The target is a UDP binding domain-containing protein from Fusobacterium varium.

Target sequence: MVYSREISKGSKCDIREARLINDFKPRFIVNKVDEILQGNKELTVGVLGLAYKPDIDDLRESPAMEIAEILRDKGYEVIACEPNVNKEEVDGFKLCSLEEILKKADYLVLAQGHKIFKENIEILKTKKIYDCLGIIK

Starting binder sequence: QPPPPNERFYRFLREYFRDYLAELDPDIRREMERLFEDLRYARNPYEENRFFDRMYEFADRYRDEFRRIRRRLRRRRQ

In silico complex, binder last:
């Protein structure tokens, strides 16, 4: 079986309708997470990865960043693990180490396939997690 | 009976693309409707991702038809 390895294919597509479908995906993902959490806004959601691509520090137009933003707009406390950015926060999101986010988050969203997350897949499998990428089996 | 897992998003897609569905060739329309039904009943992230991948491929396959319909719909706004 073939799993999707990216949240969105939008940057490669010049067809409006395909772009629209890809643009709906972050909101769909957040709505599924919100349903899983039963709208309990006291819960903390940990977003694993914010970069546009694996193993880079570019956050511009990132579907992963959009997921984090929509979750925050819905009222969730959102923390993130973005290992390629050496700051305490970005765009209002507190940045945690992988160890910290695994302790602090009530629910995880695997939004970018950074090497550190792939190396820790077996640990991630044990957590309450939404796999945006289809890399957890 | 519990409702389909993605009923709300399914209805959103049907409404958003309503005018496109009405203009599509019947065989192409049925394919798009089947894709929307696949999302409607998707049970897990794997099946959900499959819908998005297949819908992307569908839209690319029929891009000329979608462009033609989009132009028709824009003219109706005048």
């Amino acid at each position: 079986m073939v799993y999707s390895r990216e949240i969105s294919k939008g940057s490669k597509c010049d067809i409006r309708e395909a772009r629209l479908i890809n643009d709906f995906k972050p909101r769909f993902i957040v709505n599924k997470v919100d349903e899983i959490l039963q709208g309990n806004k006291e819960l903390t959601v940990g977003v694993l990865g914010l970069a546009y691509k694996p193993d880079i520090d570019d956050l511009r137009e990132s579907p992963a960043m959009e997921i984090a933003e929509i979750l925050r707009d819905k009222g969730y406390e959102v923390i993130a693990c973005e290992p390629n950015v050496n700051k305490e926060e970005v765009d209002g999101f507190k940045l945690c180490s992988l160890e910290e986010i695994l302790k602090k988050a009530d629910y995880l969203v695997l939004a970018q396939g950074h090497k550190i997350f792939k190396e820790n897949i077996e640990i991630l499998k044990t957590k309450k997690i939404y796999d945006c990428l289809g890399i957890i089996k | 009976q519990p409702p389909p897992p993605n009923e709300r998003f399914y209805r959103f897609l049907r409404e958003y693309f309503r005018d496109y569905l009405a203009e599509l060739d019947p065989d192409i329309r049925r394919e798009m409707e089947r894709l929307f039904e696949d999302l409607r009943y998707a049970r897990n992230p794997y099946e959900e991702n499959r819908f998005f991948d297949r819908m992307y491929e569908f839209a690319d396959r029929y891009r000329d038809e979608f462009r033609r319909i989009r132009r028709r719909l824009r003219r109706r706004r005048q």

Every structure here is a computed model, so read each effect on binding as a prediction, not a measurement.

The first round tries Phe9→Leu/Tyr20→Trp in the binder's first helix. Phe9 rests against target Phe24 and Phe28, and Tyr20 hydrogen-bonds to target Glu17. True or false: is this variant predicted to bind less tightly than the baseline, the best design so far?

Prediction: False; binding is roughly equal, and the starting design remains the baseline. The binder shifts, with Leu9 meeting target Phe28, Asn31 and Lys32, and Trp20 meeting target Leu20. New nonpolar contacts may offset the lost ones.

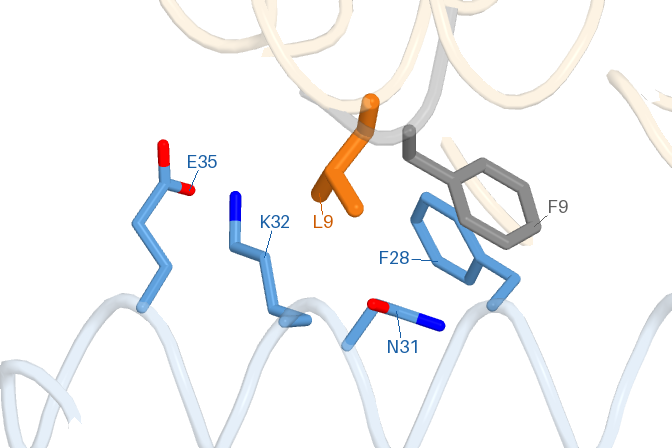
Phe9→Leu near target Phe28, Asn31, Lys32 and Glu35, with the old side chain overlaid in gray, the new one orange and target residues blue. Only one of the repeated predictions is pictured each time, with dashes for its possible hydrogen bonds; some don't hold up in repeat predictions, and the text doesn't count them.

Pro45→Glu/Arg63→Asp alters the binder's third helix, where Pro45 touches target Tyr130 and Arg63 touches target Ile15. Is modeled binding increased, decreased or unchanged?

Prediction: Greatly decreased, so neither replacement stays. The model cannot place this binder reliably, leaving no contacts to explain the loss. Both replacements add negative charge, but either could be responsible.

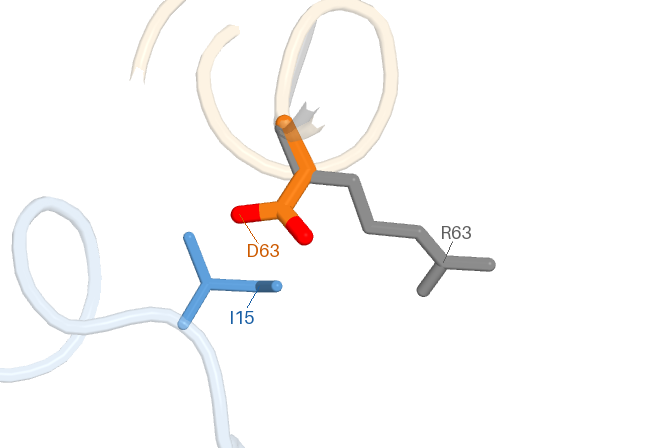
Arg63→Asp beside target Ile15, overlaid on the baseline pose.

Next comes Pro45→Lys/Phe52→Leu. Binder Pro45 meets target Tyr130, while Phe52, also in the third helix, nestles among target Ile21, Lys25 and Phe28. Would you expect a gain or a loss for binding?

Prediction: Seemingly a large loss, and the baseline stands. No dependable arrangement emerges. Leucine may be too small to fill the aromatic ring's place, though Lys45 could also contribute.

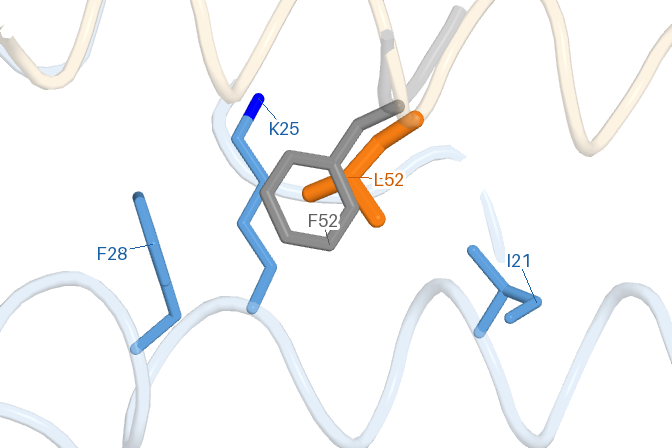
Phe52→Leu among target Ile21, Lys25 and Phe28, overlaid on the baseline pose.

Tyr46→Val/Phe66→Ile replaces two aromatics of the binder's third helix, which touch target Tyr3 and Glu17 respectively. Is it true that predicted binding weakens?

Prediction: True, and by a wide margin, so the pair is dropped. Val46 only grazes target Gly134, while Ile66 still reaches Glu17. Binder Phe17 and Phe52 lose target Ile21. The smaller, beta-branched side chains may support the helix and its packing less well.

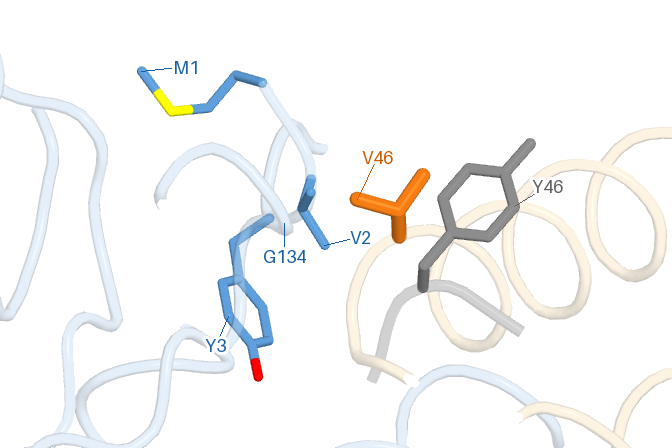
Tyr46→Val near target Met1, Val2, Tyr3 and Gly134.

In Asn6→Val/Pro45→Lys, binder Asn6 sits in the opening loop, touching target Phe28 and hydrogen-bonding to Lys32; Pro45 lies against target Tyr130. Does computed binding rise, fall or hold?

Prediction: It falls steeply, and the baseline is retained. Val6 merely brushes target Glu35, and Lys45 contacts target Cys132. Valine's side chain cannot hydrogen-bond, which may matter, but Lys45 has now appeared in two poor variants.

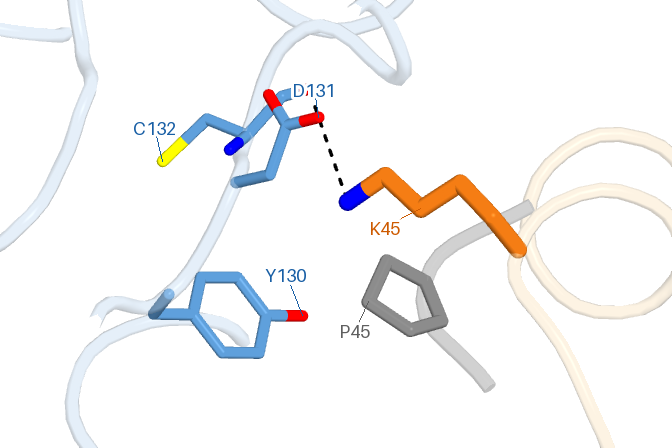
Pro45→Lys near target Tyr130, Asp131 and Cys132.

Tyr20→Ile/Pro45→Leu puts aliphatic side chains where the binder hydrogen-bonds to target Glu17 and touches target Tyr130. In your view, is that a predicted gain or loss?

Prediction: Apparently a heavy loss, so nothing carries forward. The complex has no trustworthy geometry. Trp20 gave up the same hydrogen bond without net harm, so suspicion falls on Leu45 or on losing the ring at position 20.

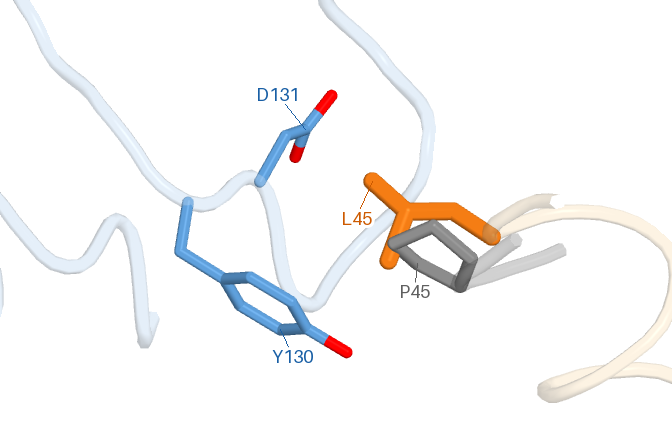
Pro45→Leu beside target Tyr130 and Asp131.

Now consider Phe9→Met/Tyr56→Asp. Binder Phe9 contacts target Phe24 and Phe28, and Tyr56, in the third helix, covers target Ala18. True or false: does this variant bind less tightly in the model?

Prediction: False; it roughly ties, and the baseline stays. In a shifted pose, Met9 lies along target Phe28, Asn31 and Lys32, and Asp56 touches target Ile21. Binder Phe12 and Phe17 gain contacts, perhaps compensating for the missing rings.

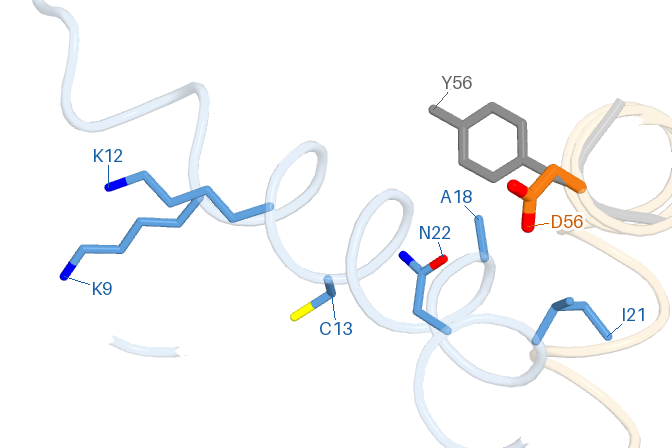
Tyr56→Asp near target Lys9, Ala18, Ile21 and Asn22.

Phe12→Leu/Phe52→Leu shrinks two binder side chains. Phe12, in the first helix, leans on target Phe24, and Phe52 on target Ile21, Lys25 and Phe28. Would you classify predicted binding as increased, decreased or unchanged?

Prediction: Sharply decreased, and both phenylalanines stay. The binder finds no convincing position. Leucine remains hydrophobic, so this patch may need the size or flat shape of a ring, although the two sites are not tested separately.

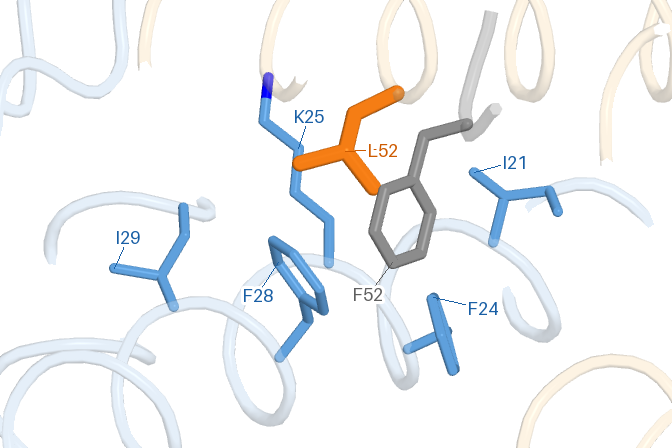
Phe52→Leu among target Ile21, Phe24, Lys25, Phe28 and Ile29.

Phe9→Gln/Leu39→Gln makes two binder positions polar. Phe9 touches target Phe24 and Phe28, and Leu39 reaches that same Phe28 from the second helix. Would you call this a gain or a loss for modeled binding?

Prediction: Seemingly neither; it is a wash, and the baseline holds. The binder moves, and Gln9 hydrogen-bonds to target Asn31 and the backbone of Phe28 and Lys32. Gln39 still touches Phe28, and binder Arg8 gains a salt bridge to target Asp34. Polar bonds may make up for lost nonpolar packing.

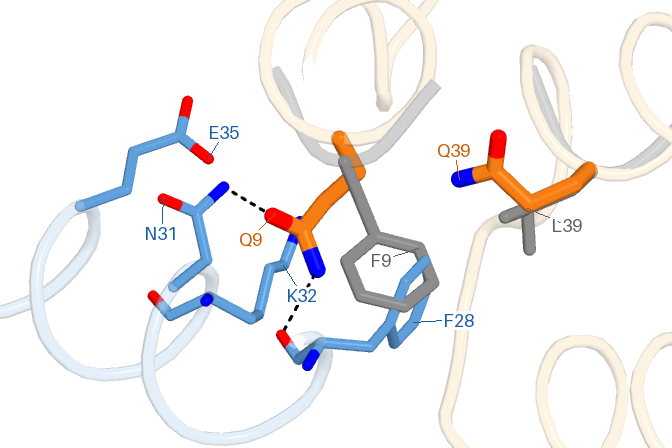
Phe9→Gln/Leu39→Gln near target Phe28, Asn31, Lys32 and Glu35, with the old binder overlaid.

Ala59→Ile/Ile69→Val changes the binder's third helix. Ala59 touches target Glu17 and Ala18, whereas Ile69 has no lasting contact with the target. Is it true or false that predicted binding is weaker?

Prediction: False; it binds more tightly and becomes the baseline. Ile59 keeps alanine's partners and adds target Ile15. Binder Leu39 and Phe52 gain target Phe24, which Tyr16 loses, and Tyr56 gains target Ile21. The larger side chain plausibly fills spare room, though Val69, still without a steady contact, could act indirectly.

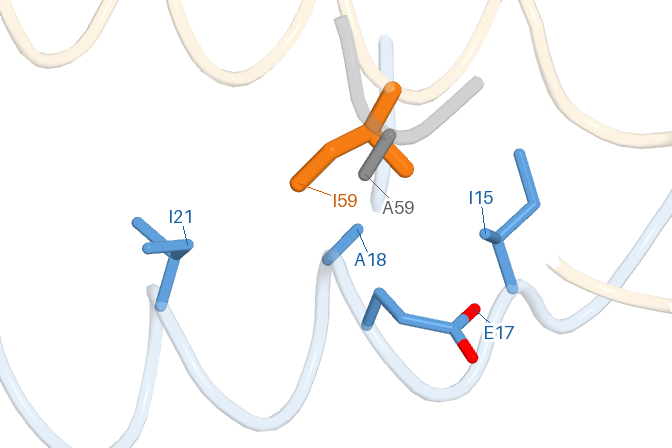
Ala59→Ile among target Ile15, Glu17, Ala18 and Ile21.

The following round tries Phe9→Tyr/Met55→Arg. Binder Phe9 now touches target Phe24, Phe28 and Asn31, and Met55, in the third helix, touches target Ile21. Is computed binding increased, decreased or unchanged?

Prediction: Strongly decreased, so both replacements are discarded. Tyr9 adds a hydrogen bond to target Glu35 and Arg55 one to target Asn22, but the pose moves, and binder Leu39 and Tyr56 lose target Phe24 and Ile21 respectively. A charge beside hydrophobic Ile21 may cost more than the new bonds repay.

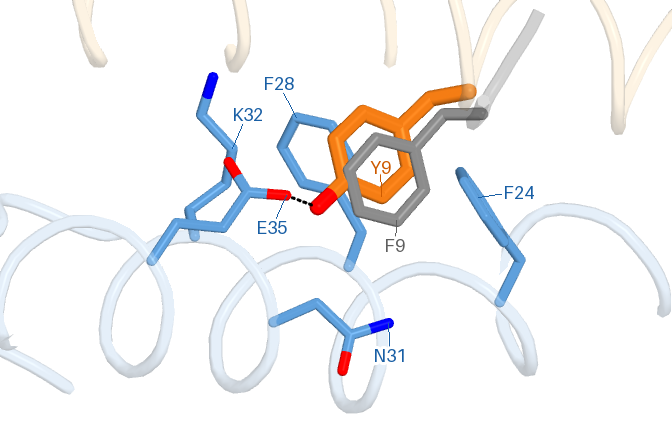
Phe9→Tyr near target Phe24, Phe28, Asn31, Lys32 and Glu35.

With Phe52→Asp/Met55→Tyr, the binder changes Phe52, surrounded by target Ile21, Phe24, Lys25 and Phe28, and Met55, also against Ile21. Do you expect binding to gain or lose?

Prediction: It seems to lose badly, leaving the baseline in place. The model settles on no reliable complex. Burying aspartate in a mostly hydrophobic patch is probably costly, and a tyrosine nearby evidently does not rescue it.

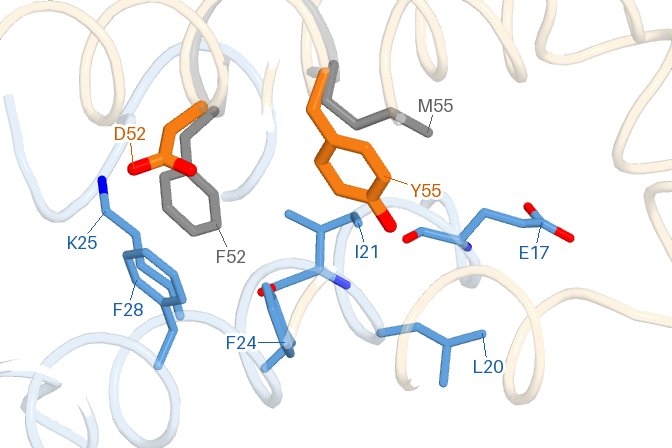
Phe52→Asp/Met55→Tyr near target Leu20, Ile21, Phe24, Lys25 and Phe28, overlaid on the baseline pose.

Ile59→Glu/Arg70→Asp adds acids to the binder's third helix. Ile59 contacts target Ile15, Glu17 and Ala18; Arg70 lies against target Arg16 and forms a salt bridge with Glu17. True or false: is this variant predicted to bind less tightly?

Prediction: True, far less tightly, and it is set aside. The binder slides, with Glu59 touching target Cys13 and hydrogen-bonding to the Ile15 backbone, and Asp70 scarcely reaching target Ser11 and Lys12. The salt bridge is gone, and both acids may be repelled by target Glu17.

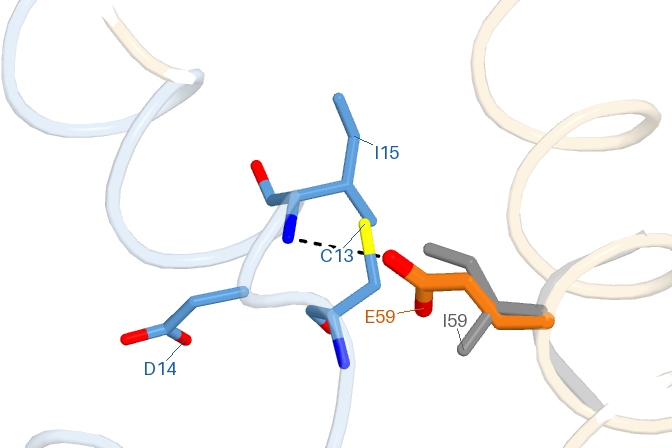
Ile59→Glu near target Cys13, Asp14 and Ile15, with the old binder overlaid.

Next is Phe12→Leu/Glu48→Arg. Binder Phe12 meets target Phe24. Glu48, in the third helix, touches target Phe28, forms a salt bridge with Lys32 and hydrogen-bonds to Tyr130. Does modeled binding go up, go down or stay level?

Prediction: It goes far down, and the baseline is kept. The binder's placement is too uncertain to read. Arginine would confront target Lys32 with a like charge, and Leu12 may add to the damage.

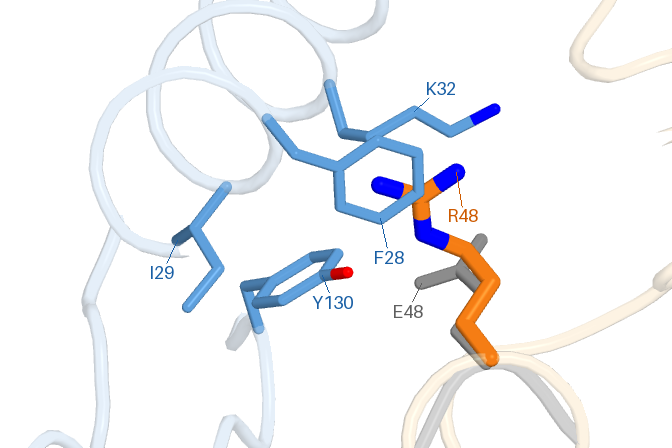
Glu48→Arg near target Phe28, Ile29, Lys32 and Tyr130, overlaid on the baseline pose.

Leu13→Glu/Glu48→Asp makes Leu13 acidic where the binder's first helix touches target Phe24, and shortens the acid that bonds to target Lys32 and Tyr130. Would you judge this a predicted gain or loss?

Prediction: Seemingly a severe loss, so neither is adopted. No credible docking results. Glu13 would press a charge against an aromatic ring, and Asp48 may be too short to reach glutamate's partners.

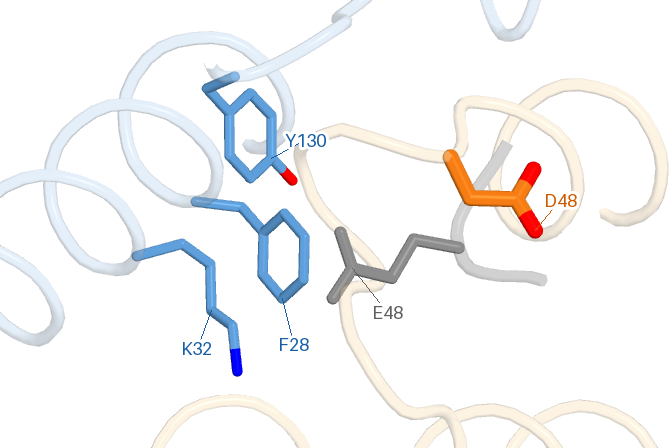
Glu48→Asp near target Phe28, Lys32 and Tyr130, overlaid on the baseline pose.

Phe12→Met/Phe52→Asp alters two binder rings that share target Phe24, with Phe52 also touching target Ile21, Lys25 and Phe28. Is it true that computed binding drops?

Prediction: True, it drops a long way, and the baseline remains. The model offers no firm binding mode. Every variant lacking either ring has fared poorly, suggesting that aromatic packing matters here, though each carried a second replacement.

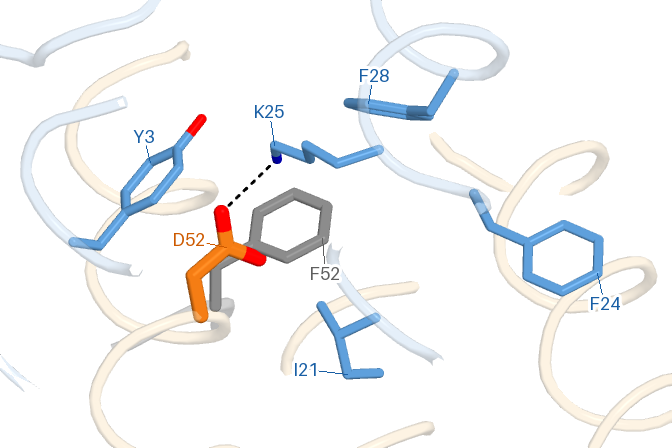
Phe52→Asp near target Ile21, Phe24, Lys25 and Phe28.

In Phe9→His/Pro45→Asp, binder Phe9 starts out against target Phe24, Phe28 and Asn31, and Pro45 against target Tyr130. Is predicted binding increased, decreased or unchanged?

Prediction: Increased, and this variant becomes the baseline. His9 lies along target Phe28, Asn31 and Lys32 and hydrogen-bonds to Glu35. Asp45 keeps target Tyr130 and hydrogen-bonds to the Asp131 backbone, as binder Asn49 now does too, while binder Tyr20 trades target Glu17 for Leu20. Aspartate's short reach may suit that backbone better than glutamate, lysine or leucine. Tyr9 also bonded to Glu35 in a poor variant, so that bond is no guarantee, and the credit cannot be divided.

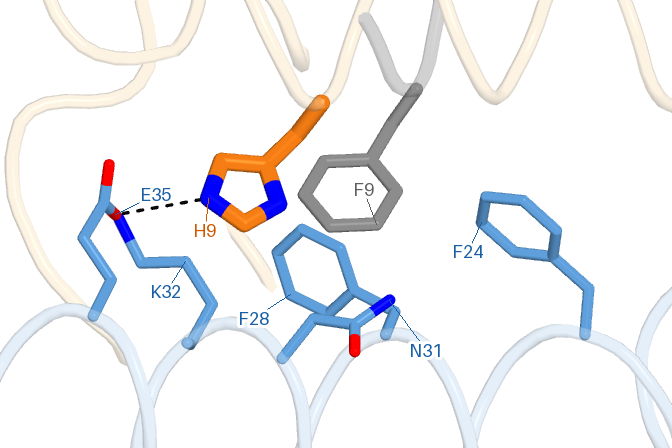
Phe9→His near target Phe24, Phe28, Asn31, Lys32 and Glu35.

Tyr46→Asp/Arg63→Asp changes binder Tyr46, which now only skims target Gly134, and Arg63, which rests on target Ile15. Would you anticipate a gain or a loss in binding?

Prediction: Apparently a large loss, so the baseline is unchanged. The model gives no secure placement. Both variants containing Asp63 fare poorly, perhaps because it cannot cover Ile15 and brings negative charge toward target Glu17, but losing Tyr46 may also matter.

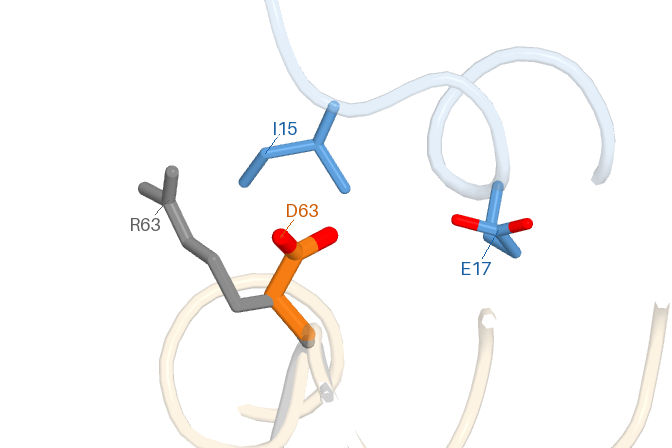
Arg63→Asp near target Ile15 and Glu17, overlaid on the baseline pose.

The best design overall carries Phe9→His/Pro45→Asp/Ala59→Ile/Ile69→Val. It is predicted to bind far better than the starting design, with a confidently modeled interface.

Final binder sequence: QPPPPNERHYRFLREYFRDYLAELDPDIRREMERLFEDLRYARNDYEENRFFDRMYEFIDRYRDEFRRVRRRLRRRRQ

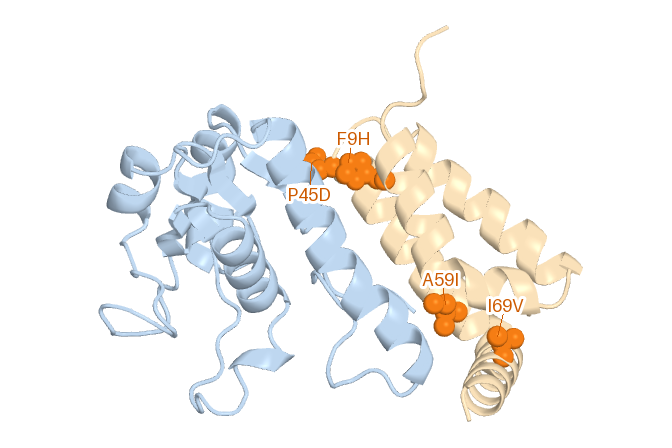
The whole final complex, with the target pale blue, the binder pale orange and side chains that differ from the start as orange spheres.

The predictions favor a binder that covers the target's helical patch of Leu20, Ile21, Phe24 and Phe28 with hydrophobic side chains. Binder Phe52 sits at its center, supported by Phe12, Leu13, Phe17 and Met55. Isoleucine at binder position 59 appears to extend that cover, ending up against target Glu17 and Ile21.

Around the patch, the models favor well-matched polar groups: binder Glu48 for target Lys32 and Tyr130, a short Asp45 with Asn49 for the target Asp131 backbone, and Arg70 for target Glu17. Binder position 9 accepts varied side chains, with histidine facing target Glu35 in the best design.

The predictions argue against shrinking binder Phe12 or Phe52, placing charges at 13, 52 or 55, shortening or reversing Glu48, putting acids at 59, 63 or 70, using longer side chains at 45, and giving up Tyr46. Because all replacements come in pairs, each single-position preference remains an inference.